# Mutating a minibinder against halocyanin

The target was halocyanin.

Target sequence: MDEYYSRRRFLASTAVVGAAALAGCSGGGGGDGGGDGGGEETTEAQTTESGGSSGGENVVQVGPGGQLVFEPEEITVSTGDTVTWEFASPSHNVCAYPEMNDEVSIPDGASGFGTMEQGGDSFALVSQGETYEHTFETPGEYTYVCVPHVGSDMIGTVIVE

Starting binder sequence: QSHFSIPKKEFKSLMRELIEKFRKVKGLEAAVRLHEKLLEDINSEEITKEVIQEFYEKLPEDIRPTTAKYVLEKLGVKLKQ

Predicted complex (target, then binder):
């Protein structure tokens, strides 16, 4: 039964923007000592982000530093969890539709996902600075790709327990 | 005819569509330039599966999988990888 349709808006996923800004608040110590005008400023800047999720939860960076990678390359989540992809550089997408790329593999009975329409343009790119989310309902191992960079091994994995 | 063949103009037009998709992608500029040069070097007026296979094998590895998929989807030709 998939009553979850109407309940999906429950967002653990509301995992609010984590430390959308990073840094600075990285440490209690606020950078180099309090004298540096340190950590509080970053914390302060995050008033809108406070209580939010930070990088490191269910967040995957797409192309950080212009590298052709998903970071982390593999992430493990629980059934019902949402993963967020943050596009850190241009010219990338996320594709987990098995019929659209031979490197993609998803569990039996699972739905595919991607930043493009299923069966659509596998070269549809996502602009830097955008995000994409997917909530995983079926346990198993999902292998996904950036289609334009799959020949450069830009491939990621989500393990859903 | 017992094997695949298409006119050179049609094959080159199809490959140029693919080249334009690659051109929009940062980091593939050198691969695009080689793809273009290899495409222009094809002199056969009829493009057989063998001609496509030889062209494919000269491509940079980073664009081969997508090129093979595109050829299969658009022409029904499965290339040996």

Every structure and binding outcome here was computed, and none was measured.

## 1. Binder positions 18 and 61

Mutating leucine 18 to valine and glutamate 61 to leucine was predicted to be damaging relative to the starting design, which was kept. Leu18 in helix 1 had made no stable target contact, and Glu61 in helix 4 had only grazed target Gly151. The mutant could not be placed reliably, a result those contacts did not explain.

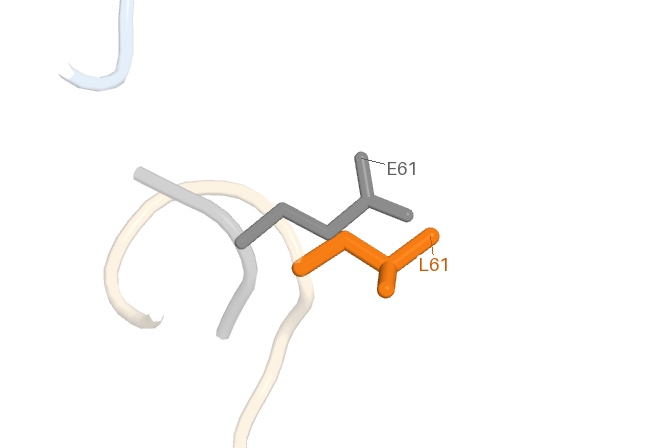
Glutamate 61 to leucine is overlaid on the earlier pose, old side chain gray and new orange, with no target residue (blue in other close-ups) near enough to draw. Here and below, any dashes link polar atoms that lie close in one sampled model; the text goes by what most predictions agree on, which may be fewer bonds.

## 2. Binder positions 18 and 62

Leucine 18 to glutamine with aspartate 62 to phenylalanine was also predicted to be damaging, and was dropped. Asp62 in helix 4 had brushed target Gly151 and Ser152; the mutant's placement was uncertain. Both designs that replaced Leu18 fared worse, so it may have supported the binder's fold, though it was never changed alone.

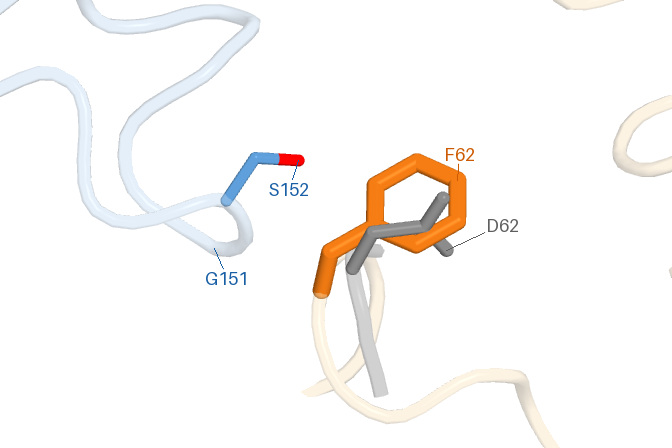
Aspartate 62 to phenylalanine is overlaid on the earlier pose beside target Gly151 and Ser152.

## 3. Binder positions 26 and 34

Lysine 26 to asparagine with leucine 34 to phenylalanine was predicted to be advantageous and became the best design so far. In its loop, Asn26 kept the lysine's backbone hydrogen bonds to target Ser91 and His149 and also nestled against Ser91, perhaps helped by its shorter side chain. Position 34 in helix 2 had no lasting target contact before or after.

Elsewhere, binder Val25, Asp62 and Lys69 gained packing against target Leu125, Gly151 and Met100, respectively, while binder Pro65 lost its hold on Gly151. Neither mutation could be credited alone.

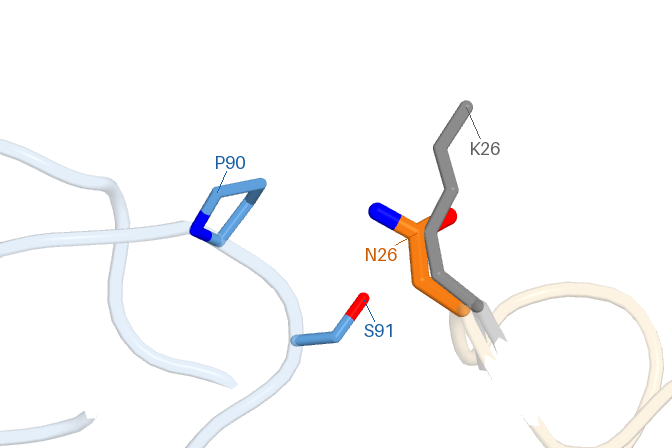
Lysine 26 to asparagine appears near target Pro90 and Ser91, with the old binder overlaid on the new pose.

## 4. Binder positions 6, 35 and 72

Isoleucine 6 to methionine, histidine 35 to tyrosine and leucine 72 to arginine were together predicted to be advantageous, and all were carried forward. Loop position 6 and helix 2 position 35 remained without stable target contacts. Leu72 in helix 4 had none either, but the long, positive arginine formed a salt bridge with target Asp102, a plausible though unisolated source of the gain.

The binder also shifted: its Pro65 returned to target Gly151, and the packing recently gained by its Val25 and Asp62 disappeared.

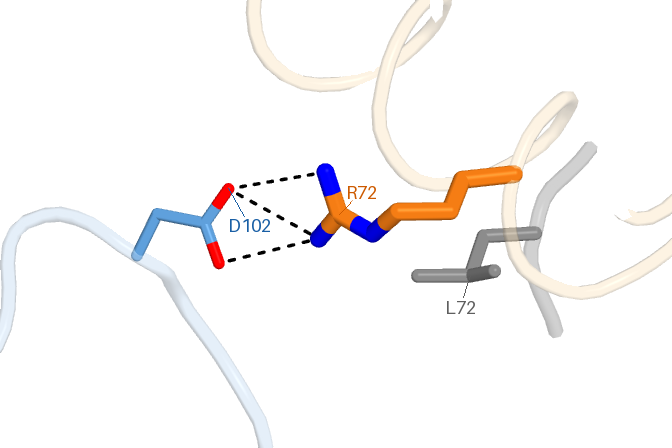
Leucine 72 to arginine is shown with target Asp102.

## 5. Binder positions 21 and 22

Lysine 21 to methionine with phenylalanine 22 to histidine was predicted to be severely damaging, and was discarded. Both helix 1 residues had rested against target Phe123, and Lys21 had formed a salt bridge with target Asp121. No dependable binding arrangement emerged, possibly because methionine lacked the charge and histidine offered a smaller, more polar ring.

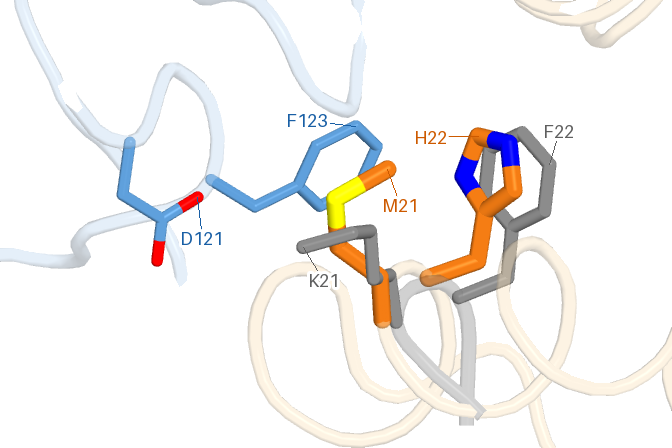
Lysine 21 to methionine and phenylalanine 22 to histidine are overlaid on the earlier pose with target Asp121 and Phe123.

## 6. Binder position 66

On its own, threonine 66 to asparagine was predicted to be strongly advantageous, giving a new best design so far. This helix 4 residue kept its packing against target Phe123 and added a hydrogen bond to the backbone of target Val147. The amide, reaching farther than threonine's hydroxyl, probably accounted for the gain.

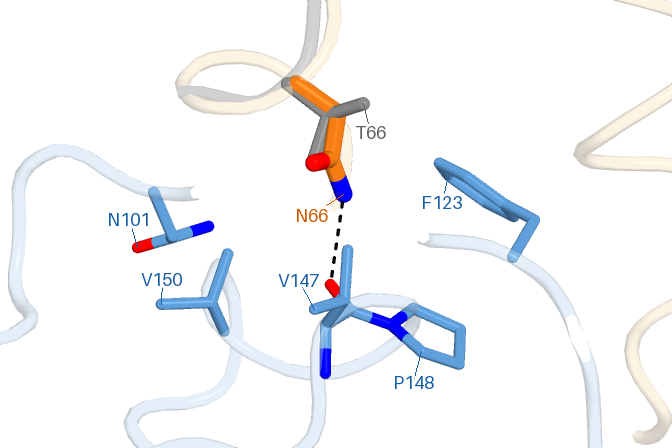
Threonine 66 to asparagine is shown among target residues including Phe123 and Val147.

## 7. Binder positions 21, 66 and 72

Combining lysine 21 to leucine, asparagine 66 to tyrosine and arginine 72 to histidine was predicted to be very damaging; none was kept. The original residues had paired with target Asp121, the Val147 backbone and Asp102, respectively, and the mutant had no trustworthy placement. Lost positive charge or a bulky tyrosine crowding target Phe123 could each have contributed.

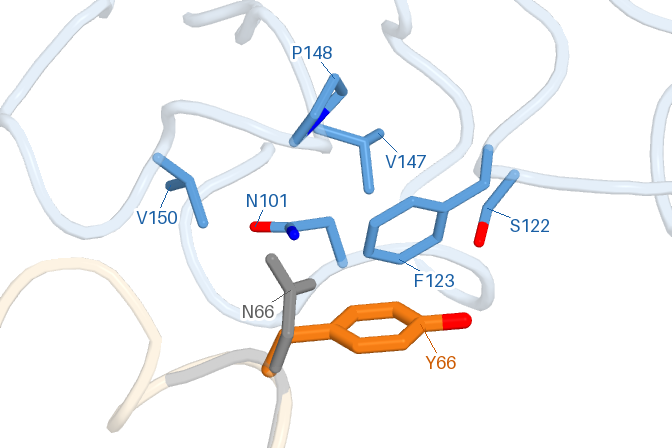
Asparagine 66 to tyrosine is overlaid on the earlier pose near target Asn101, Phe123 and Val147.

## 8. Binder positions 22, 25 and 72

Phenylalanine 22 to threonine, valine 25 to threonine and arginine 72 to lysine were predicted to be highly damaging as a set, and the best design so far stood. Phe22 had leaned on target Phe123, loop residue Val25 on target Phe123, Pro148 and His149, and Arg72 had paired with target Asp102. The mutant's position was unresolved. Since lysine preserved the charge, polar threonines facing a largely nonpolar patch were the likelier cause.

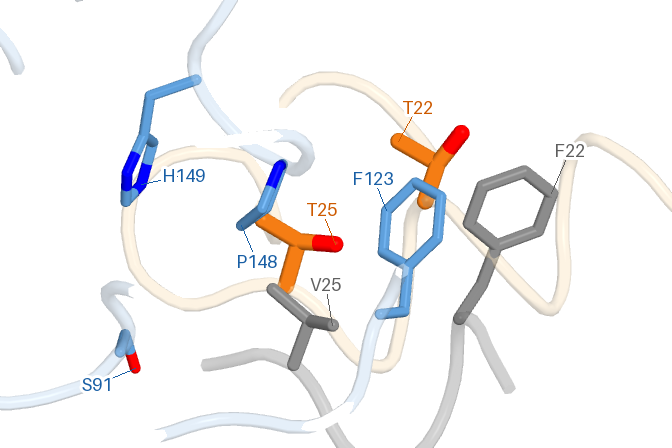
Valine 25 to threonine and phenylalanine 22 to threonine are shown with target Ser91, Phe123, Pro148 and His149.

## 9. Binder positions 62 and 66

Aspartate 62 to glutamate with asparagine 66 to threonine was predicted to be damaging and was not adopted. Asp62 had skimmed target Pro148, Gly151 and Ser152, and Glu62 merely skimmed the latter two. Thr66 still met target Phe123 but lacked the hydrogen bond to Val147, which probably explained the decline.

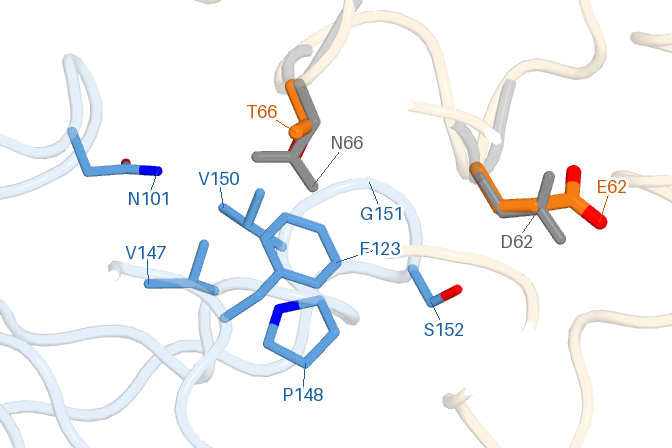
Asparagine 66 to threonine and aspartate 62 to glutamate are shown near target Phe123, Val147, Gly151 and Ser152.

## 10. Binder positions 62, 63, 66 and 76

Aspartate 62 to glutamate and asparagine 66 to threonine, now with isoleucine 63 to valine and glycine 76 to lysine, were predicted to be advantageous. This became the best design so far.

Thr66 again kept only its packing on target Phe123, but Glu62 now formed a hydrogen bond with target Tyr4 and a salt bridge with target Arg8. Binder Ala30 settled against Tyr4, and the backbones of binder Lys58 and Leu59 hydrogen-bonded to target Tyr5.

Positions 63 (helix 4) and 76 (a loop) had no stable target contacts before or after, yet only they distinguished this design from design 9. One or both may have indirectly helped the binder engage the target's N-terminal helix.

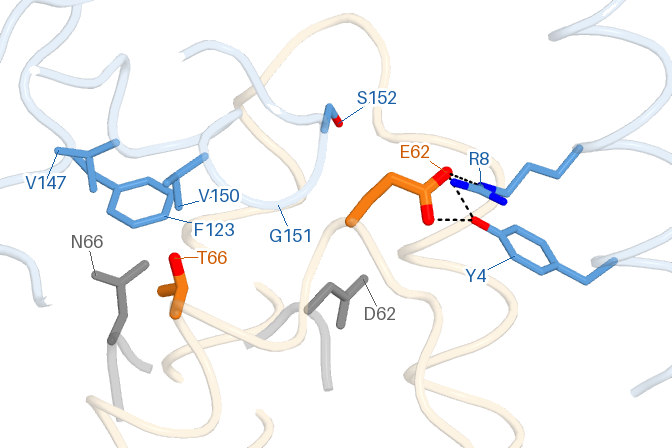
Asparagine 66 to threonine and aspartate 62 to glutamate are shown with target residues including Tyr4, Arg8 and Phe123.

## 11. Binder position 26

The single mutation asparagine 26 to phenylalanine was predicted to be severely damaging, so asparagine stayed. It had sat against target Ser91, its backbone bonded to Ser91 and His149. Lysine had also supported those bonds, whereas phenylalanine left no credible placement, suggesting that a rigid, nonpolar ring did not suit this loop.

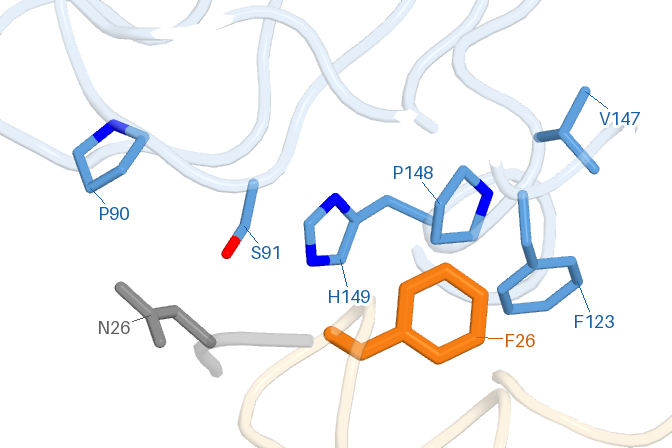
Asparagine 26 to phenylalanine is overlaid on the earlier pose near target Pro90, Ser91 and His149.

## 12. Binder positions 23, 51, 65 and 69

Arginine 23 to lysine, valine 51 to isoleucine, proline 65 to aspartate and lysine 69 to tyrosine were predicted to be strongly damaging together, and were set aside. Positions 23 (helix 1) and 51 (helix 3) lacked stable target contacts throughout.

The binder adopted a different pose. In helix 4, position 65 traded packing on target Val150 and Gly151 for a hydrogen bond to target Ser152. Lys69 had bonded to the backbone of target Glu99 and lain against Met100 and Asn101; Tyr69 instead bonded to Asn101 and touched target Phe123, Val147 and Val150. The new contacts apparently did not compensate.

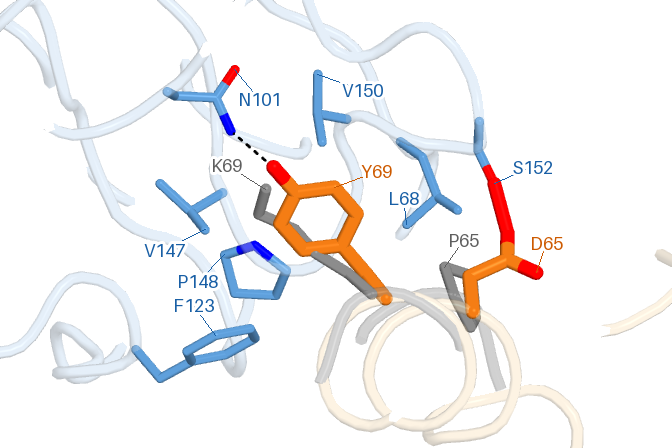
Lysine 69 to tyrosine and proline 65 to aspartate appear near target Asn101, Phe123, Val150 and Ser152, with the old binder overlaid on the new pose.

## 13. Binder position 69

Alone, lysine 69 to tyrosine was predicted to be damaging, though less so, and was not retained. Tyrosine preserved the contacts with target Glu99 and Met100 but lost the packing on Asn101, while binder Ala30 left target Tyr4. A flexible, positive side chain probably suited this acidic stretch better.

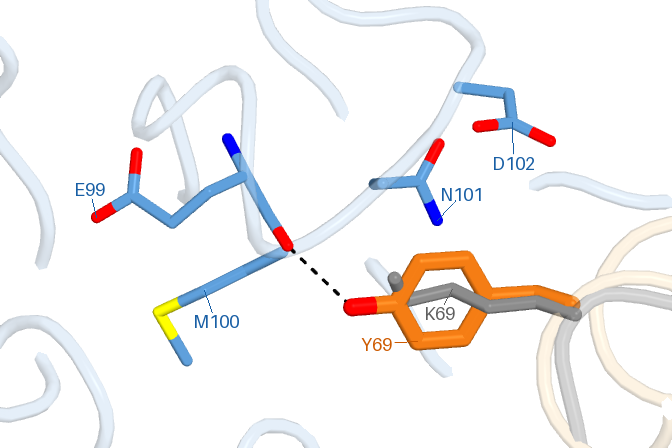
Lysine 69 to tyrosine is shown with target Glu99, Met100, Asn101 and Asp102.

## 14. Binder positions 25, 61 and 81

Valine 25 to methionine, glutamate 61 to threonine and glutamine 81 to histidine were jointly predicted to be very damaging, and were dropped. Glu61 and the terminal Gln81 had only grazed target Gly151 and Asp102, respectively, whereas Val25 had fitted against target Phe123, Pro148 and His149. The mutant could not be positioned with confidence, perhaps because methionine was too long for that site.

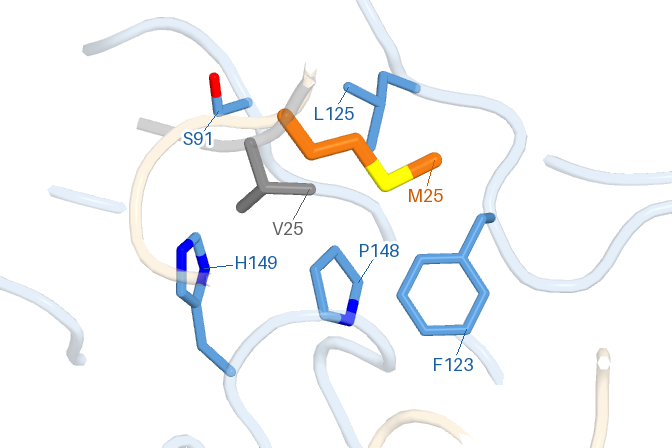
Valine 25 to methionine is shown with target Ser91, Phe123, Leu125, Pro148 and His149.

## 15. Binder positions 24 and 30

Lysine 24 to isoleucine with alanine 30 to valine was predicted to be highly damaging, leaving the best design so far unchanged. Position 24 in helix 1 brushed target Ser91 and Leu125 either way. In helix 2, Val30 lost the alanine's packing on target Tyr4; the binder shifted, and its Leu59 lost the bond to target Tyr5. The branched valine may have been too bulky there.

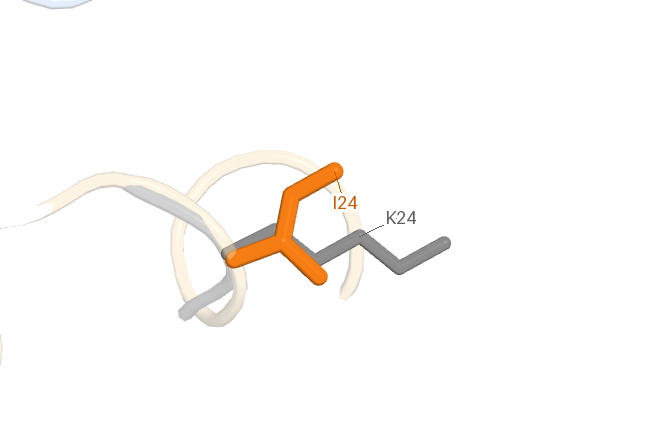
Lysine 24 to isoleucine is shown with no target residue close enough to draw.

## The resulting binder

Design 10 was the best overall, with a confidently modelled interface and a large predicted advantage over the start. It carried Met6, Asn26, Phe34, Tyr35, Glu62, Val63, Arg72 and Lys76.

Final binder sequence: QSHFSMPKKEFKSLMRELIEKFRKVNGLEAAVRFYEKLLEDINSEEITKEVIQEFYEKLPEEVRPTTAKYVREKLKVKLKQ

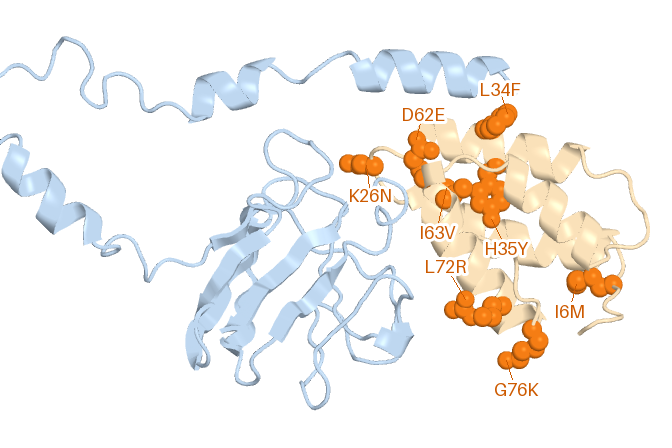
The whole final complex shows the target in pale blue, the binder in pale orange and side chains differing from the start as orange spheres.

## What the predictions favored

At the center, the predictions favored nonpolar packing: binder Phe22 and Val25 against target Phe123, with Val25 also meeting Pro148 and His149, and binder Pro65 against target Val150 and Gly151. Compact polar residues suited binder positions 26 and 66. Asparagine at 66 beat threonine in direct comparison but was never tried with design 10's other mutations.

Around that center, they favored complementary charges: binder Lys21 with target Asp121, Arg72 with target Asp102, Lys69 beside target Glu99, and Glu62 with target Arg8. The target's N-terminal helix was also met by a small Ala30, an aromatic Phe34 and the binder backbone at 58 and 59.

The clearest things to avoid were phenylalanine at binder position 26 and tyrosine at 69, each tested alone. Combined mutations also argued, less directly, against replacing Leu18, neutralizing 21, making 22 or 25 polar, and enlarging 25 or 30.